User: A lone tyrosine sits among the helix residues at the binding site of this target, an ArsR family transcriptional regulator from Aeropyrum.

Target sequence: MGSTPDSIAGKEEGIVEEEGVMYVRGYRHIAKVAHALANETRTRIIELLADGPKTLDELSEVLGQSKANISSQIRKLEEIGIVVPRYQPGDRGIRKTVELRARRIVLMLE

Starting minibinder: MPKVTITIDLETREVTLKVDEDITEERAKYLAEVLEQLKRFGDERIFSEIASLLSSPELIELFRRVLEEEDQ

Predicted complex (target, then binder):
């Protein structure tokens, strides 16, 4: 099953997601991804999201941290493409949840 | 073809390492920095695997310093 996307196979630096796998190539991109994972709060967020999508309220409640802090941490994970917000109709209008976009990360060091 | 591949499973938190060629001291330092950051996410066993896979005594010593720095 598509081991490496064609854009990465062309030796271009970057981050590409395909079928739940995030492929990362290039020193700066690899360091950015590793740095994003190097935080206790973000690690716990990833753990919770592995069980399914969560709202900021749910994450804030479970982790005992402010929604502002959780939102900031989510943004850092979103910047590397590891999580994604989803918007769906709900009982009180639009419901926003956050979920894992990737289940696996592959860092390819040259 | 990459010389070193690190695979991270975000559901199980398993981290695996594949080394296809000998690596230089410069790349070993870079790899050590990446793995030090990943240690907060995963399991410290990854450093032990790296030390065993390196072909250079100088790089092994560098990695040992990184591993020794981390006592809980």
């Amino acid at each position: 099953m598509g081991s490496t996307p064609d854009s990465i196979a062309g030796k271009e630096e970057g981050i590409v997601e395909e079928e739940g796998v995030m492929y990362v190539r290039g020193y700066r991109h690899i360091a950015k991804v590793a740095h994003a994972l190097a935080n206790e709060t973000r690690t716990r967020i990833i753990e919770l999201l592995a069980d399914g999508p969560k709202t900021l309220d749910e994450l804030s409640e479970v982790l005992g941290q402010s929604k502002a802090n959780i939102s900031s941490q989510i943004r850092k994970l979103e910047e590397i493409g590891i999580v994604v917000p989803r918007y769906q109709p709900g009982d009180r209008g639009i419901r926003k949840t956050v979920e894992l976009r990737a289940r696996r990360i592959v860092l390819m060091l040259e | 073809m990459p010389k070193v591949t690190i695979t991270i499973d975000l559901e199980t938190r398993e981290v695996t390492l594949k080394v296809d060629e000998d690596i230089t001291e410069e790349r070993a330092k870079y790899l050590a920095e990446v793995l030090e950051q990943l240690k907060r996410f995963g399991d410290e066993r990854i450093f032990s695997e790296i030390a065993s896979l390196l072909s250079s005594p100088e790089l092994i010593e560098l990695f040992r310093r990184v591993l020794e720095e981390e006592d809980q």

How do they meet?

Expert: The binder's first strand pairs with the target strand R104 to L109. Its first helix and the following loop lie against the target's helices, from that tyrosine, Y27, to I46. All structures and binding changes here are computed, not measured.

User: The best design so far is the reference, and every mutation is on the binder. E70, in the third helix, has no lasting target contact. Would E70A hurt binding?

Expert: No, likely no real effect. The alanine also stays clear of the target.

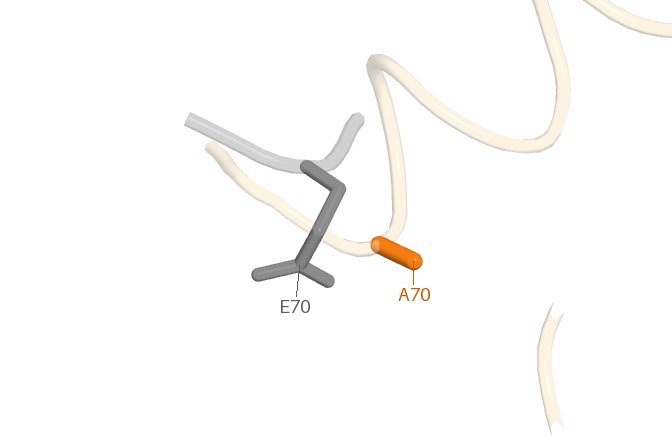
E70A, with no target residue near enough to draw; close-ups show old side chains in gray, new ones in orange and target residues in blue. Only one of the repeated predictions is pictured each time, with dashes for its possible hydrogen bonds; the discussion ignores those that don't recur across predictions.

User: Evaluate I8D with R27Y. Strand residue I8 shares a backbone hydrogen bond with target I105 and packs against I105 and L107. R27, in the first helix, hydrogen-bonds to the backbone of target E110.

Expert: Predicted affinity falls sharply, and the binder has no reliable placement. Burying a charge against hydrophobic side chains is a plausible cause, though R27Y may contribute.

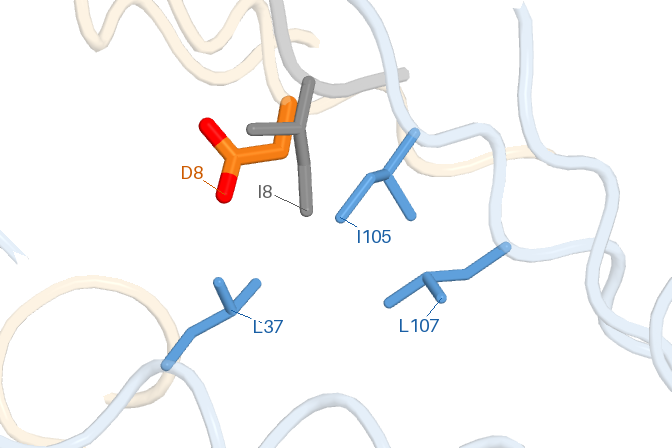
I8D beside target L37, I105 and L107.

User: Q37, in the first helix, rests on target A34 and A38, while loop residue G42 makes no contact. Does Q37D with G42I retain less affinity?

Expert: No, it is predicted to retain about the same. D37 lies against target A34 and H35, apparently an even trade, and I42 stays off the target.

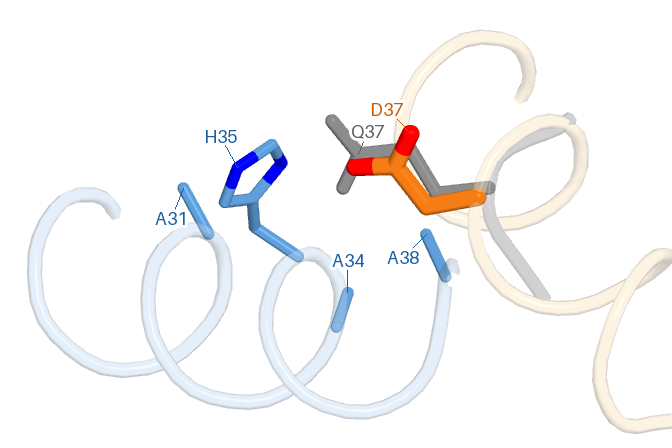
Q37D beside target A31, A34, H35 and A38.

User: Strand residue I6 packs against target L107 and L109, and loop residue E11 against A50. Does I6V with E11D bind less or more avidly?

Expert: About equally, as modelled. V6 loses target L109 but keeps its packing and backbone bond with L107. D11 forms a salt bridge with target R103.

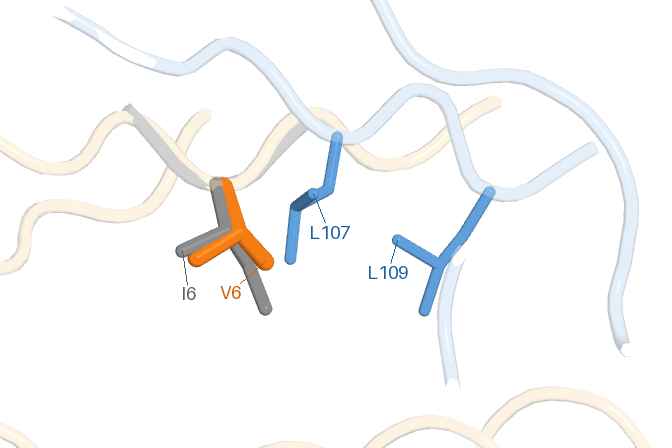
I6V beside target L107 and L109.

User: Y30, in the first helix, packs against target Y27 and L109 and hydrogen-bonds to Y27's backbone. True or false: Y30Q binds less tightly.

Expert: False; it is predicted to bind more tightly and becomes the reference. Q30 keeps only the packing on target Y27, but binder E33 now hydrogen-bonds to that tyrosine and binder V34 touches it. Removing the bulky ring may let the helix settle around it.

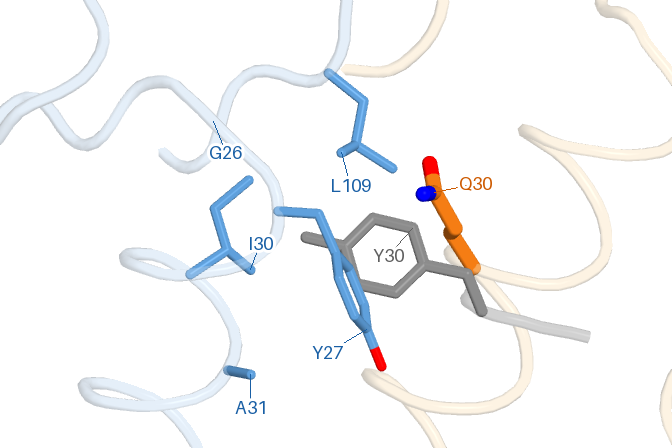
Y30Q beside target Y27, I30 and L109.

User: E11 now rests against target R103. Report the expected outcome of E11D alone.

Expert: Likely comparable to the reference. D11 makes a salt bridge with the arginine, but exposed charge pairs often add little, since water competes for them.

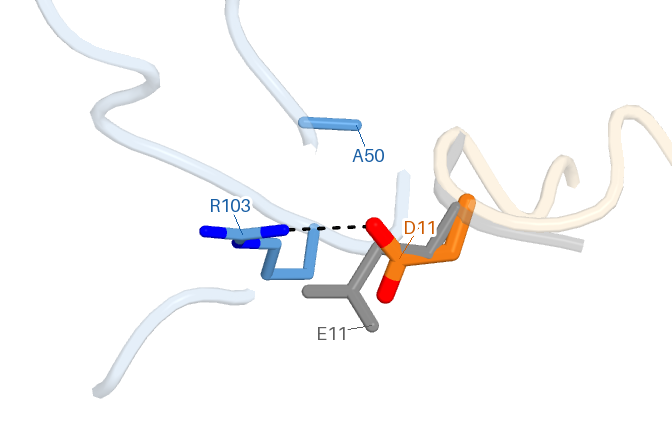
E11D beside target A50 and R103.

User: Q37 now touches target A34, and loop residue R40 only grazes target A38 and N39. Would Q37D with R40K hurt?

Expert: No, it should help, and both carry forward. D37 packs against target A34 and A38, and K40 against A38. The shorter side chains may fit these small alanines more snugly, but neither mutation can be credited alone.

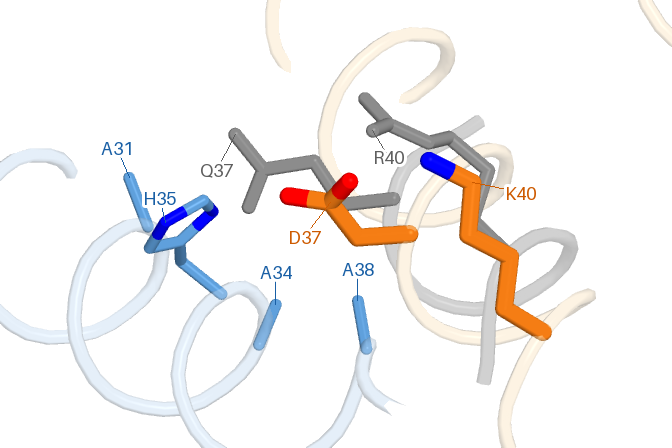
Q37D and R40K beside target A31, A34, H35 and A38.

User: Evaluate V4T, D37E, K40F and D43K together. Strand residue V4 pairs with and packs against target L109. D37 and K40 sit as just described, and loop residue D43 touches nothing on the target.

Expert: Predicted affinity increases, making this the reference. T4 keeps the valine's contacts, and K43 makes none. E37 adds a hydrogen bond to target H35, while F40 spreads over target A38, N39, E40 and T43. Longer reach and a broad ring could both help. Elsewhere, binder L31 picks up target L109, and binder L38 picks up target L37.

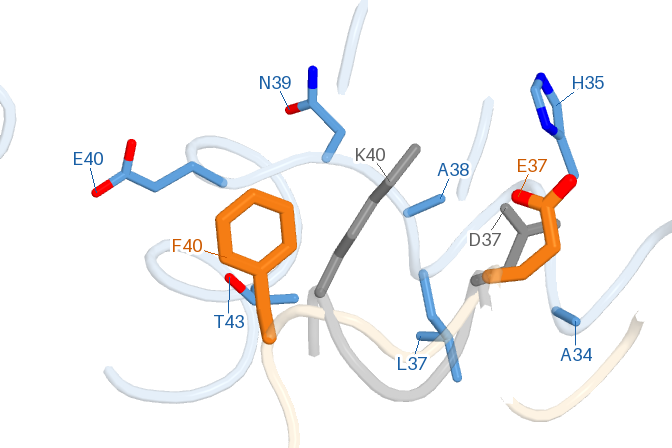
D37E and K40F beside target A34, H35, A38, N39, E40 and T43.

User: With F40 covering that patch, does F40K alone retain less affinity?

Expert: Yes, it is predicted to retain less. K40 reaches only target A38, and binder L38 loses target L37. This suggests the ring earns part of the previous gain by covering surface that a slender lysine cannot.

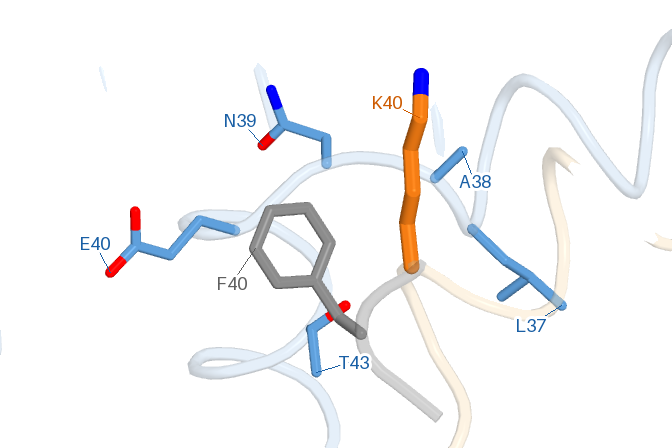
F40K beside target L37, A38, N39, E40 and T43.

User: I6 packs on target L107, and I8 on I105 and L107. R13, in the second strand, salt-bridges target E47, and loop residue L38 touches target A34 and L37. Do I6V, I8M, R13Y and L38F together bind less or more avidly?

Expert: Far less avidly, by prediction. V6 and M8 keep their partners, Y13 swaps the salt bridge for a hydrogen bond, and F38 extends to target V33 and L107. Binder V34 loses target I30, and binder E33 loses Y27. Crowding by the ring or the lost charge might matter, but the contacts don't explain so large a drop.

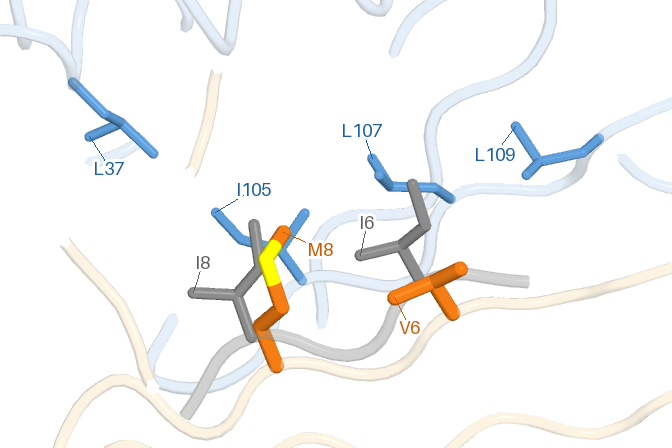
I8M and I6V beside target L37, I105, L107 and L109.

User: Strand residue T5 touches target M108, loop residue F41 touches target L37 and T43, and I8 and R13 sit as before. True or false: T5W, I8A, R13T and F41W together bind less tightly.

Expert: True, in the prediction. W5 adds target V106, W41 adds I46 and hydrogen bonds to L37 and T43, and T13 hydrogen-bonds to E47. However, A8 keeps only its backbone bond. Lost hydrophobic packing there, or the lost salt bridge, may outweigh the additions.

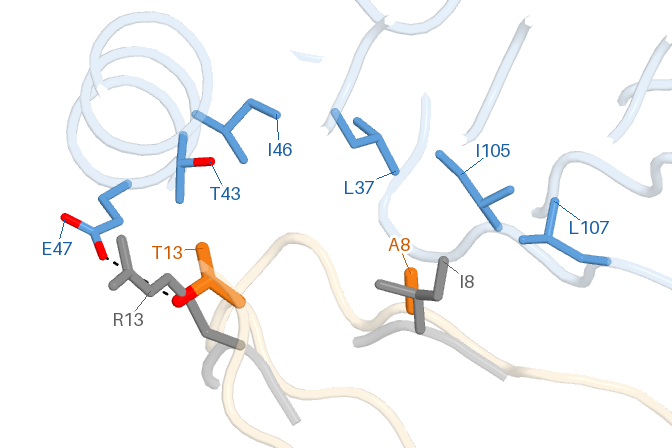
I8A and R13T beside target L37, T43, E47, I105 and L107.

User: E11 now salt-bridges target R103, and E37 contacts target A34, H35 and A38. Report the expected outcome of E11D with E37D.

Expert: Likely impaired. Both aspartates keep those partners, though binder I8 slips off target L107. E11D made little difference earlier, which casts suspicion on E37D, but the local contacts offer no explanation.

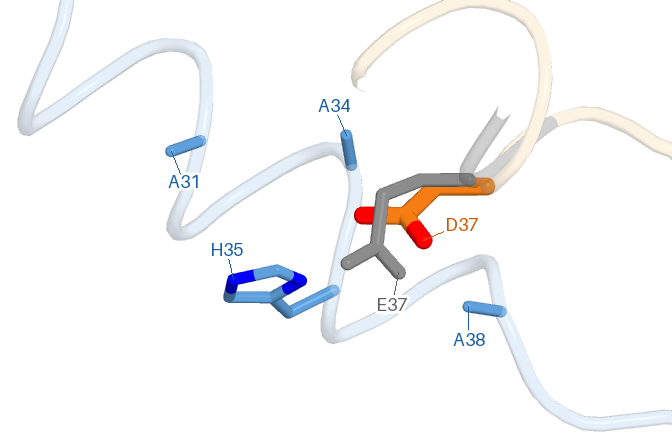
E37D beside target A31, A34, H35 and A38.

User: Q30 rests on target Y27, E37 bonds to H35, F40 covers its patch, and second-helix L53 is off the interface. Would Q30K, E37D, F40R and L53D together hurt?

Expert: No, likely no real effect. K30 stays on target Y27, D37 loses the H35 bond, R40 touches only A38, and D53 makes no contact. New packing by binder I6 on target L109 and binder I8 on target L37 may compensate. The ring at 40 therefore seems dispensable in some combinations.

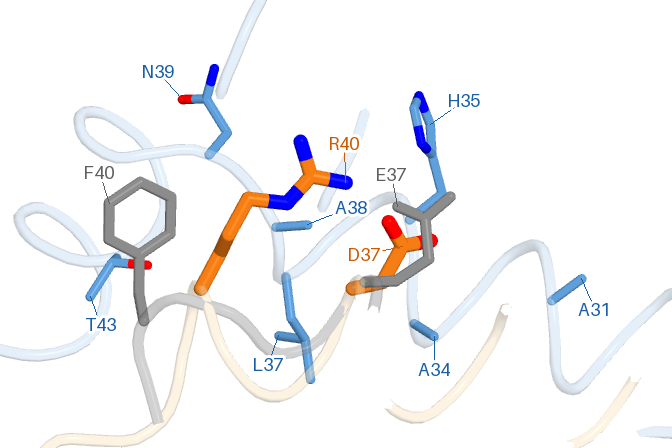
F40R and E37D beside target A34, H35, A38, N39 and T43.

User: R13 pairs with target E47, and F40 spans target A38, N39, E40 and T43. Evaluate R13K with F40K.

Expert: Predicted affinity decreases. K13 preserves the salt bridge, while K40 again reaches only target A38. F40K was unfavorable alone, so it could account for the loss.

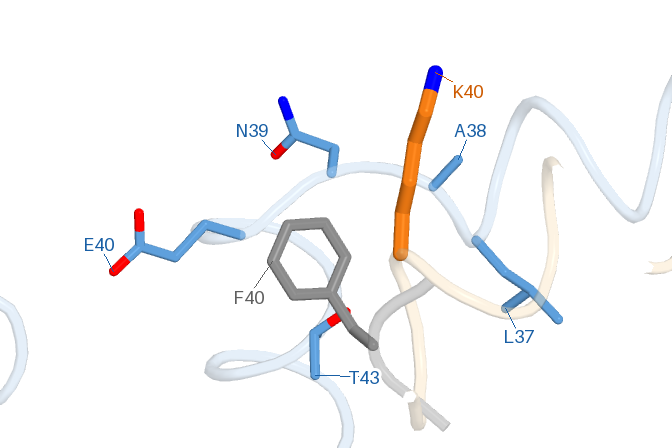
F40K beside target L37, A38, N39, E40 and T43.

User: E11 pairs with target R103, Q30 touches Y27, L38 packs on target A34 and L37, and loop residue K39 brushes target A38. Does the E11R, Q30I, L38E, K39R variant retain less affinity?

Expert: Yes, far less is expected. The binder shifts, R11 only skims target A50 and R103, and the other new residues make no lasting contact. Binder I8 also loses its packing. An arginine facing an arginine and a charge on a hydrophobic patch are both plausible causes.

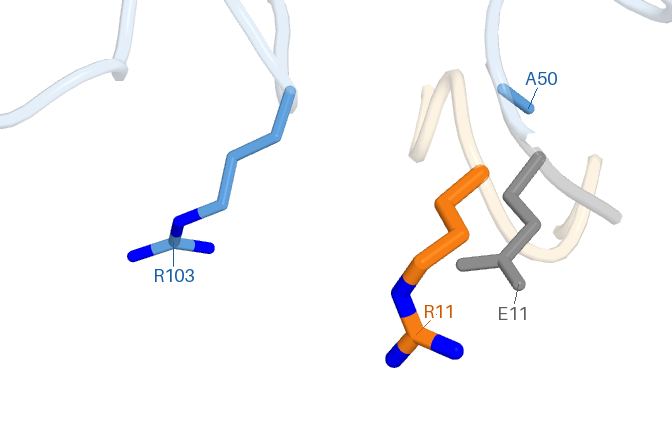
E11R beside target A50 and R103.

User: Loop residue L10 nestles among target I46, I82, R103 and I105, with a backbone bond to R103. R27 touches target L109 and E110, and I8 and L38 sit as before. Do I8P, L10M, R27V and L38I together bind less or more avidly?

Expert: Much less avidly, as modelled, and no dependable binding arrangement emerges. Proline lacks the backbone NH used in strand pairing, making I8P a natural suspect, though it isn't isolated.

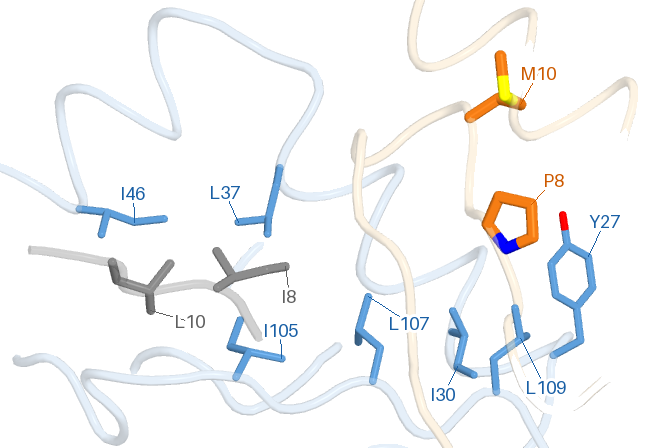
L10M and I8P, laid onto the earlier design's pose, beside target L37, I46, I105 and L107.

User: T5 lies against target M108. True or false: T5V binds less tightly.

Expert: False; predicted binding is roughly equal. V5 just brushes target V106 and L107. Both side chains are branched and suit a strand, and this position's side-chain contact seems to matter little.

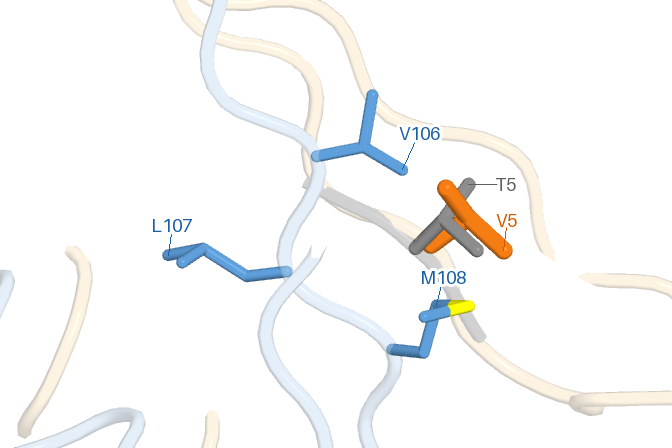
T5V beside target V106, L107 and M108.

User: R13 pairs with target E47, Q30 touches Y27, first-helix L31 packs on target L109, and F40 covers its patch. Report the expected outcome of R13H, Q30G, L31N and F40R.

Expert: Likely greatly impaired. H13 hydrogen-bonds to target E47, but G30, N31 and R40 lose contact, and the binder moves, pulling I8's side chain off the target strand. Glycine and asparagine may weaken the helix as well as removing its packing.

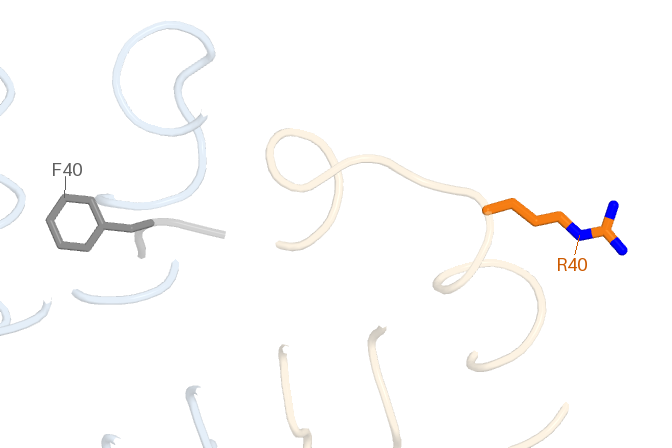
F40R, with the old binder laid onto the new pose and no target residue near enough to draw.

User: Strand residue D9 salt-bridges target R104, and G42 has no contact. Would D9N with G42I hurt?

Expert: Yes, it's predicted to hurt. N9 only grazes target R103 and R104, and I42 stays clear. Binder T7, L10 and F40 lose target R104, I82 and T43 respectively. The missing charge is the likelier cause, since G42I was tolerated alongside Q37D, though it could disturb the loop here.

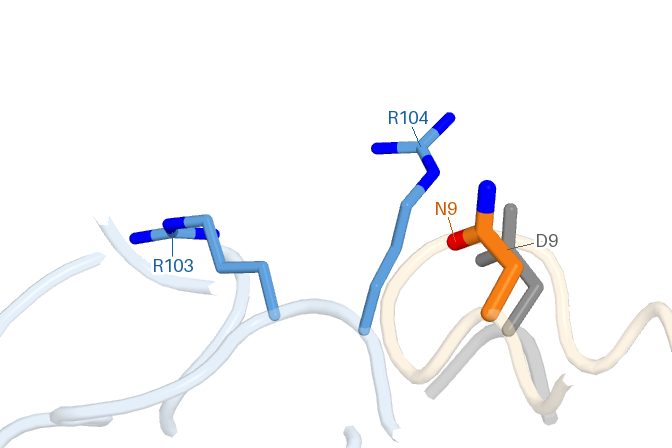
D9N beside target R103 and R104.

User: Which design is best overall?

Expert: The one from the V4T, D37E, K40F and D43K trial. Relative to the start it carries V4T, Y30Q, Q37E, R40F and D43K, and it is predicted to bind far better, with a confidently modelled interface.

Final sequence: MPKTTITIDLETREVTLKVDEDITEERAKQLAEVLEELKFFGKERIFSEIASLLSSPELIELFRRVLEEEDQ

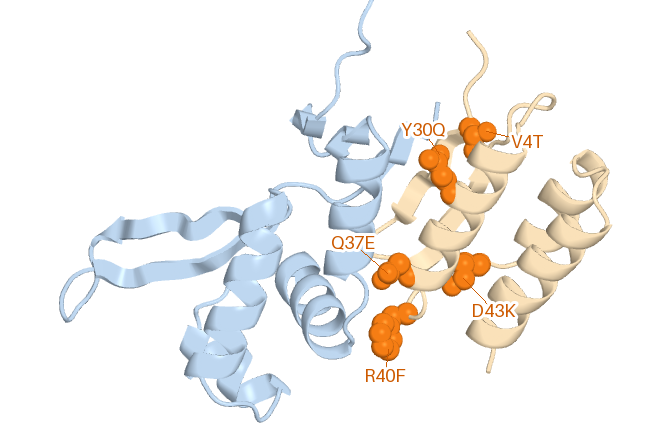
The final complex, with the target pale blue, the binder pale orange and side chains that differ from the start as orange spheres.

User: What does this target want from a binder?

Expert: The predictions favor a strand that pairs through binder positions 4, 6 and 8 with target L109, L107 and I105, continuing to L10 among target I46 and I82. They favor hydrophobic side chains at 6, 8, 10, 31, 38 and 41, acids at 9 and 11 facing target R104 and R103, and a positive charge at 13 facing E47. Much of that rests on the modelled contacts and on combined mutations.

The clearest single preferences are glutamine over tyrosine at 30, beside target Y27, and phenylalanine over lysine at 40. Glutamate at 37, reaching target H35, is a more tentative choice. The predictions disfavor variants that put a charge or proline at 8, replace L38, reverse the charge at 11, or strip the packing from 30 and 31.